Side-chain replacements in a minibinder against a STAS domain protein

The target, a STAS domain-containing protein from Aliamphritea: MAPFSCKPEAPDTLLLSGDLIFATAEHARQVTEARLAERTGRVVMDFSEISRVDSSALAFWLSCQRLAERNSLSLEAYNFPDEMVQMAELVGLSSSRIWK

The starting 65-residue minibinder: SLAEELERLLEKILESPDPTLDDVNSVFRDFLEKNPGKFSSPEEFLEIALVFEQWIYYLIRRKRR

Modelled complex:
Amino acid sequence: MAPFSCKPEAPDTLLLSGDLIFATAEHARQVTEARLAERTGRVVMDFSEISRVDSSALAFWLSCQRLAERNSLSLEAYNFPDEMVQMAELVGLSSSRIWK
Amino acid sequence: SLAEELERLLEKILESPDPTLDDVNSVFRDFLEKNPGKFSSPEEFLEIALVFEQWIYYLIRRKRR
């Protein structure tokens, strides 16, 4: 299991790394929400260093979206893992504008 | 409401001694497939997606014991 990390990479970018799975998702949510709470305006979440995902990653992303809406952040995902996209399609989450 | 109906379906997962992420995923997918076109507004879909999120984290927290 690779530990999850969320670190500033550029002024508006958070780099995510490690595993985003059942065992790591609560920690991932806590540390990422703390990073988002420090910010305003546009935030890019870069998934390029994320390795393993399961459907916990979908819940993680939904939690981030909800926080972004509460705090009026413009949240964008870069390098969203193909497996995450495929899981979102399988459970039906990809059919809504909310899932961007 | 549709969100209440979905929650009732997900509660049946607790009848299993070891509910899994796949159980939640399957219930959610089947629910959306049986209700096509009923989620035309972003607000209504968000309510349903919130139920999915809460149940995934519920399982995560329950299995931390």
């Amino acid at each position: 299991m690779a530990p999850f990390s969320c670190k500033p990479e550029a002024p508006d970018t958070l780099l995510l790394s490690g595993d985003l799975i059942f065992a790591t998702a609560e920690h991932a949510r806590q540390v990422t929400e703390a990073r988002l709470a420090e910010r305003t305006g546009r935030v890019v979440m870069d998934f390029s260093e994320i390795s393993r995902v399961d459907s916990s990653a979908l819940a993680f992303w939904l939690s981030c979206q909800r926080l972004a809406e509460r705090n009026s952040l413009s949240l964008e995902a870069y390098n969203f893992p193909d497996e995450m996209v495929q899981m979102a399609e399988l459970v039906g989450l990809s059919s809504s504008r909310i899932w961007k | 409401s549709l969100a209440e109906e979905l929650e009732r379906l997900l509660e049946k997962i607790l009848e299993s001694p070891d509910p899994t992420l796949d159980d939640v995923n399957s219930v959610f997918r089947d629910f959306l497939e049986k209700n096509p076109g009923k989620f035309s507004s972003p607000e209504e879909f968000l309510e349903i997606a919130l139920v999915f999120e809460q149940w995934i984290y519920y399982l995560i927290r329950r299995k931390r014991r």

The site was largely helical, with a hydrophobic stretch (target Phe22, Ala59, Leu62, Leu90, Val91 and Leu93) alongside the charged Glu26, Arg29 and Arg66. The binder met it with its second and fourth helices. All structures and binding effects here are model predictions, not experimental findings. Each trial modified the parent, meaning the best design up to then, and replaced residues always belong to the binder.

Trial 1 was Ala49→Leu, where the alanine lay against target Leu62. What it produced was weaker predicted binding. The variant could not be placed reliably, but leucine may be too bulky for a gap that suited a methyl group.

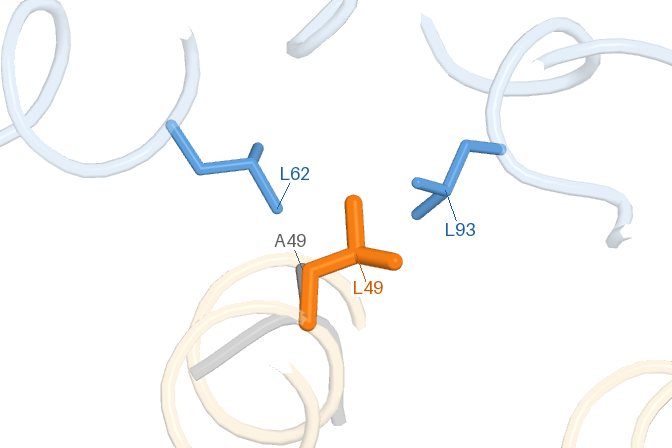
Ala49→Leu overlaid on the parent's pose near target Leu62 and Leu93, with the old side chain gray, the new one orange and target residues blue. Only one of the repeated predictions is pictured each time, with dashes for its possible hydrogen bonds; the text counts only contacts that most of the models share.

Trial 2, Glu53→Gln, altered a residue that formed salt bridges with target Arg29 and Arg66, hydrogen-bonded to Ser63 and touched Leu62. The computed verdict was greatly reduced binding. No dependable pose emerged. Glutamine has nearly the same shape, so the missing negative charge was the likely cause.

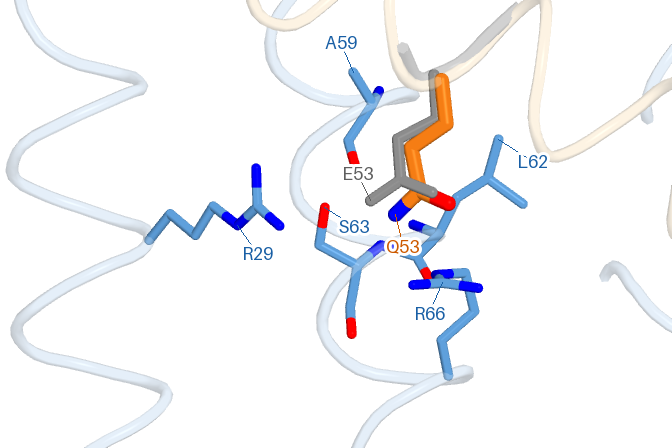
Glu53→Gln overlaid on the parent's pose, with target Arg29, Ser63 and Arg66.

In trial 3, Leu46→Ile, the leucine only grazed target Glu69 and Ile98. Relative to the parent, the modelled interaction was weaker. The pose was uncertain, and such marginal contacts do not explain the loss.

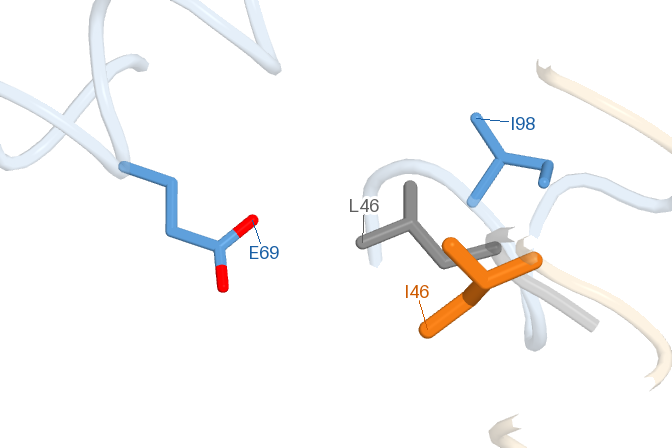
Leu46→Ile near target Glu69 and Ile98.

Trial 4 paired Phe28→Glu with Pro42→Arg. The phenylalanine had rested on target Val91 and Leu93, the proline on Ile98. The predicted outcome was a loss of affinity. The binding mode was unresolved; charges probably suited these hydrophobic partners poorly, though neither replacement could be blamed alone.

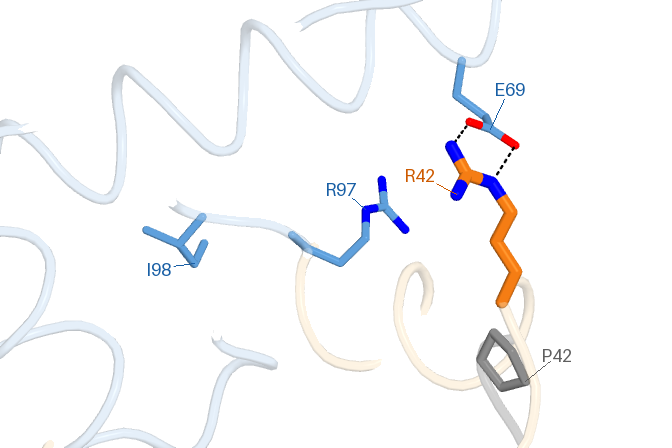
Pro42→Arg near target Glu69, Arg97 and Ile98.

Trial 5 combined Ile56→Met, at target Ser56 and Ala59, with Ile60→Trp, at target Phe22. One would expect this variant to bind more weakly than the parent. It had no convincing placement, perhaps because one or both longer side chains crowded the interface.

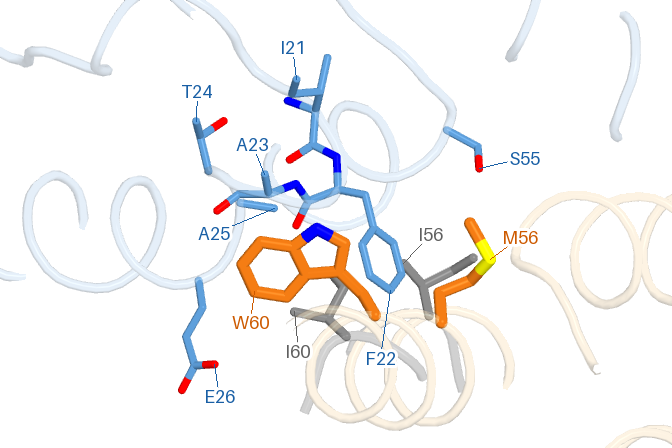
Ile56→Met and Ile60→Trp overlaid on the parent's pose, with target Phe22, Ala25 and Ser55.

Trial 6 was Leu50→Glu, where the leucine leaned on target Arg66. The replacement produced tighter predicted binding. Glu50 still lay against Arg66, and although no salt bridge appeared, a negative charge plausibly suited that neighbour better. This became the parent.

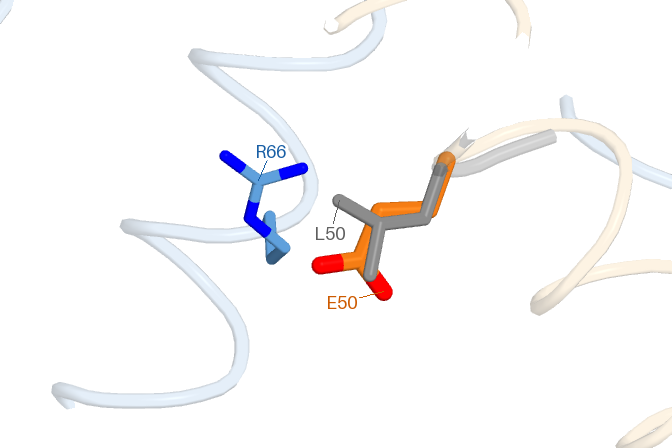
Leu50→Glu beside target Arg66.

Trial 7 joined Leu21→Val with Tyr57→Leu. Leu21 touched target Phe22 and Asp54, while Tyr57 covered Ala25, Arg29, Ala59 and Phe60 and hydrogen-bonded to the Phe60 backbone. The modelled verdict was sharply reduced binding. No trustworthy pose remained, and either smaller side chain could have left packing unfilled.

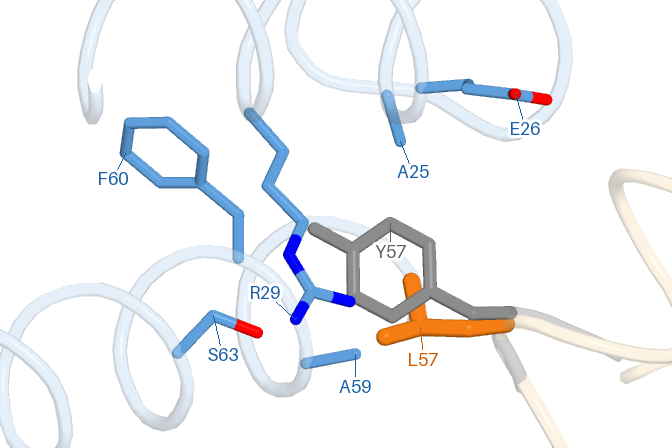
Tyr57→Leu overlaid on the parent's pose, with target Ala25, Arg29, Ala59 and Phe60.

In trial 8, Arg61→His, the arginine formed a salt bridge with target Glu26, while also lying near the like-charged Arg29. The predicted interaction was much weaker than the parent's. The placement was uncertain, but histidine, shorter and mostly neutral, probably could not sustain the bridge.

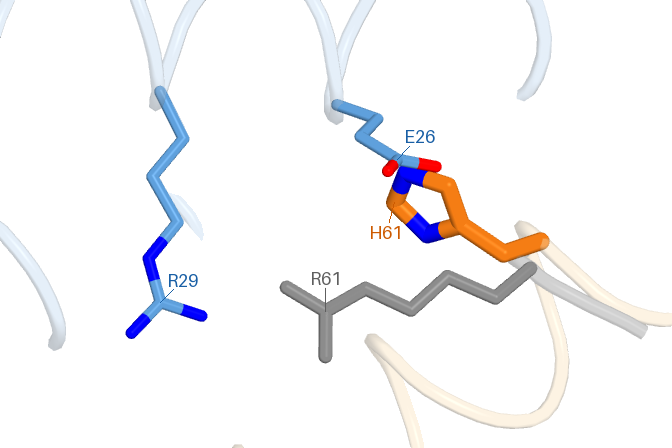
Arg61→His overlaid on the parent's pose, with target Glu26 and Arg29.

Trial 9 made Arg29→Ala and Arg64→Asn together. Binder Arg29 had lain across target Leu90 and Val91, and Arg64 had a salt bridge to target Glu26. The prediction was a gain of affinity. Ala29 just brushed Leu90, and Asn64 made no persistent contact, so the contacts did not explain the gain. Shedding positive charge opposite an arginine-bearing site may have helped, but the two effects were not separated. Both replacements were carried forward.

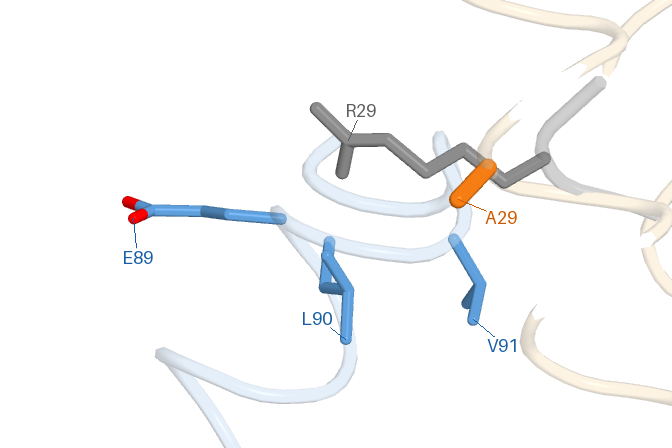
Arg29→Ala near target Glu89, Leu90 and Val91.

Trial 10 combined Phe45→Asn, at target Leu93, Ser95 and Ile98, with Tyr57→Asn. The tyrosine retained its packing partners and here hydrogen-bonded to the target Ala25 backbone. The variant would be expected to bind far more weakly. It found no reliable pose, presumably because small amides could not stand in for one or both rings.

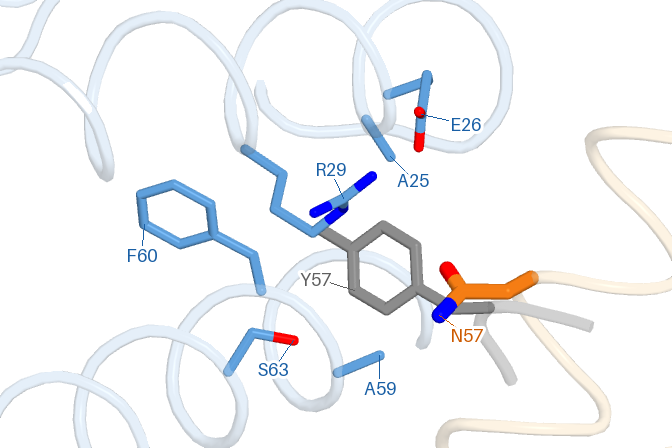
Tyr57→Asn among target Ala25, Arg29, Ala59 and Phe60.

Trial 11 paired Asn25→Val with Tyr57→Phe. Asn25 hydrogen-bonded to target Ser55 and touched Val91; Tyr57 had the same packing and bond to Ala25. What the pair produced was much weaker computed binding. The pose was unresolved. Each replacement removed a hydrogen-bonding group, so the loss could not be assigned to the tyrosine hydroxyl alone.

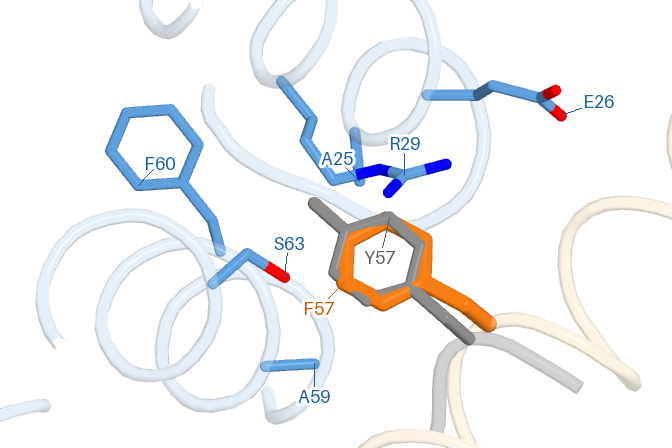
Tyr57→Phe among target Ala25, Arg29, Ala59 and Phe60.

Trial 12 was Phe45→Tyr, at the ring resting on target Leu93, Ser95 and Ile98. The predicted verdict was improved binding. Tyr45 lay against Leu93, Ser95 and Ser96 and hydrogen-bonded to Trp99 and the Leu93 backbone, while binder Phe39 gained a backbone hydrogen bond to target Ser95. The hydroxyl apparently anchored this loop without sacrificing aromatic packing. This became the parent.

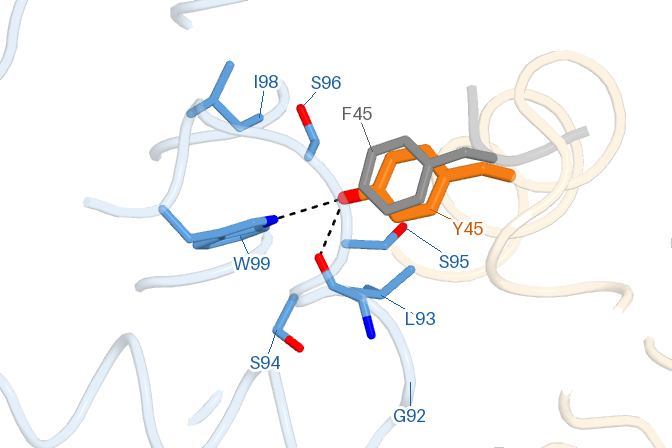
Phe45→Tyr beside target Leu93, Ser95, Ser96 and Trp99.

In trial 13, Leu32→Arg, the leucine sat on target Gly92. Relative to the parent, the modelled interaction was weaker. Arg32 kept that contact, binder Ala29 settled against target Leu90, and binder Tyr57 exchanged packing on target Phe60 for a bond to its backbone. These shifts offered no clear explanation, though added positive charge may have been unwelcome.

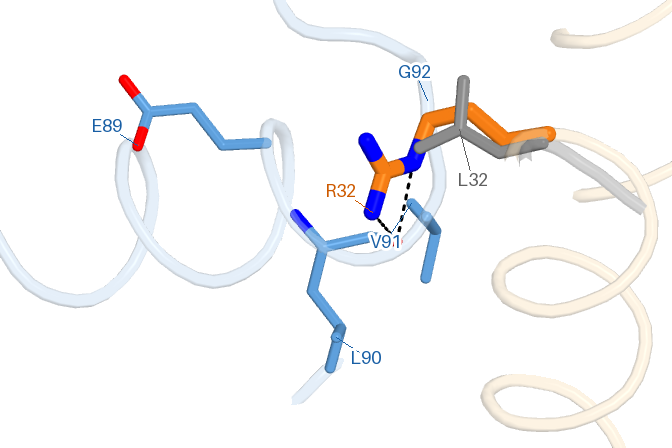
Leu32→Arg near target Leu90, Val91 and Gly92.

Trial 14 applied Ala49→Leu to the current parent, whose alanine still touched target Leu62. The predicted outcome was a large loss of affinity. Again there was no dependable pose, consistent with too little room for leucine in either background.

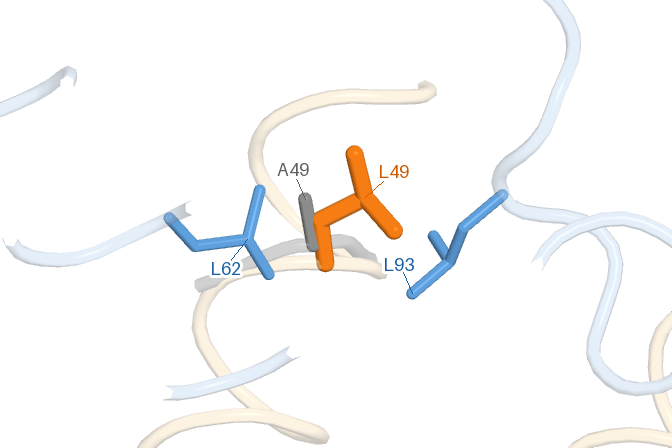
Ala49→Leu overlaid on the parent's pose, with target Leu62 and Leu93.

Trial 15 combined Leu21→Glu, at target Phe22 and Asp54, with Tyr57→His, at target Ala25, Arg29, Ala59 and Phe60. One would expect much weaker binding from this variant. Its placement was uncertain. Repulsion between Glu21 and target Asp54, the smaller ring at 57, or both could have been responsible.

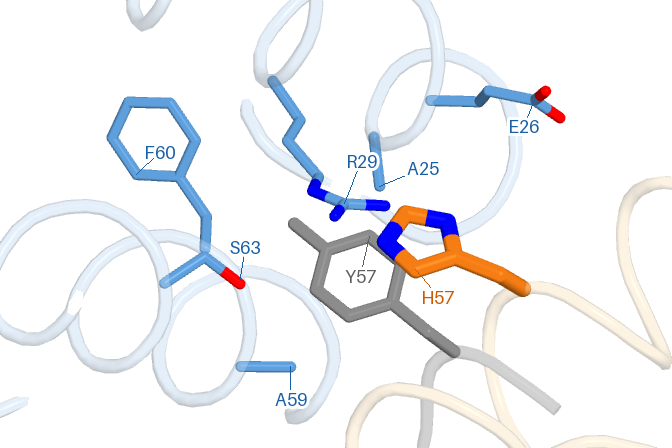
Tyr57→His among target Ala25, Arg29, Ala59 and Phe60.

Trial 16 was Leu21→Pro alone, again at target Phe22 and Asp54. It produced far weaker predicted binding. Pro21 touched Phe22 but no longer Asp54, and binder Phe39 lost its backbone bond to target Ser95. Proline probably lacked leucine's reach and may also have disturbed the second helix.

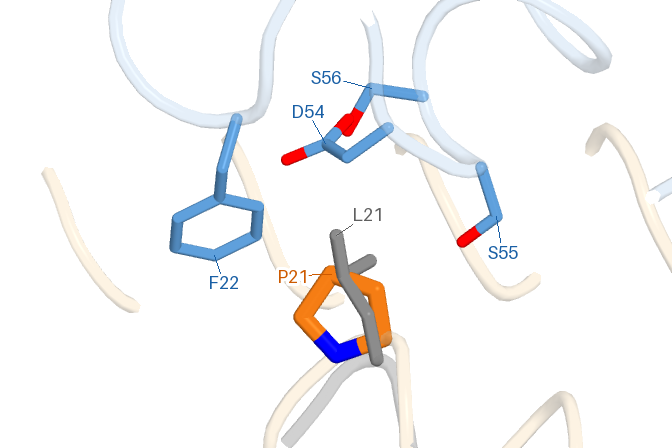
Leu21→Pro near target Phe22 and Asp54.

Trial 17 was Tyr57→Gln alone, at the ring covering target Ala25, Arg29, Ala59 and Phe60. The computed verdict was greatly reduced binding. No reliable pose was found. This isolated position 57 and suggested, in keeping with the paired trials, that it needed tyrosine's combination of a broad ring and a polar tip.

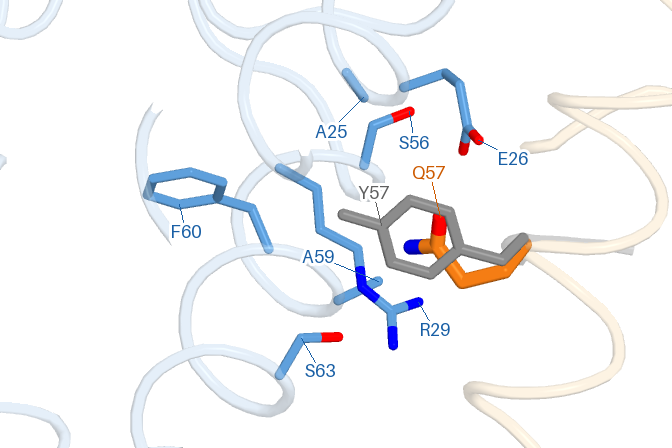
Tyr57→Gln overlaid on the parent's pose, with target Ala25, Arg29, Ala59 and Phe60.

The best design came from trial 12 and carried Arg29→Ala, Phe45→Tyr, Leu50→Glu and Arg64→Asn. It had a confidently modelled interface and was predicted to bind far better than the start.

Its sequence: SLAEELERLLEKILESPDPTLDDVNSVFADFLEKNPGKFSSPEEYLEIAEVFEQWIYYLIRRKNR

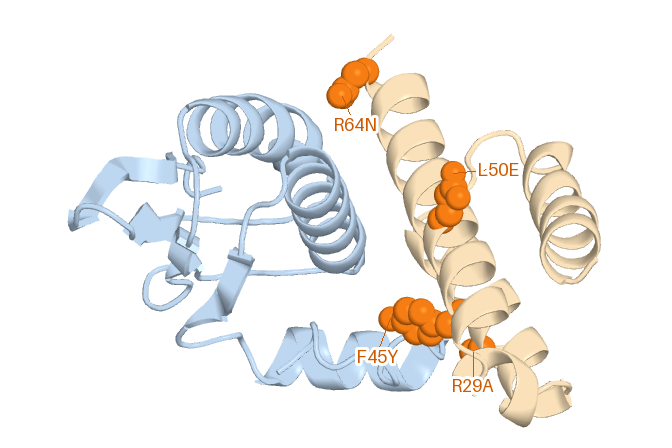
The whole final complex, with the target pale blue, the binder pale orange and side chains that differ from the start as orange spheres.

For this target, the predictions favor a binder whose fourth helix carries most of the interface: tyrosine at 45 to bond with target Leu93 and Trp99, a small alanine at 49 against Leu62, glutamate at 53 for Ser63 and Arg66, tyrosine at 57 over Ala25 and Ala59, and arginine at 61 for Glu26. Glutamate was preferred to leucine at 50, although it was not a steady contact in the final model. On the second helix, they favor leucine at 21 and 32. Binder Asn25, Phe28, Ile56 and Ile60 also look worth keeping, though they were changed only in pairs, and the untested Phe52 supplied packing on target Leu58, Val91 and Leu93.

The predictions argue against bulk at 49, proline at 21, isoleucine at 46, and losing the charge at 53 or 61 or the tyrosine at 57. Positive charge appeared useful when paired with target Glu26 from position 61, but was dispensable at 29 and 64 together and disfavored at 32.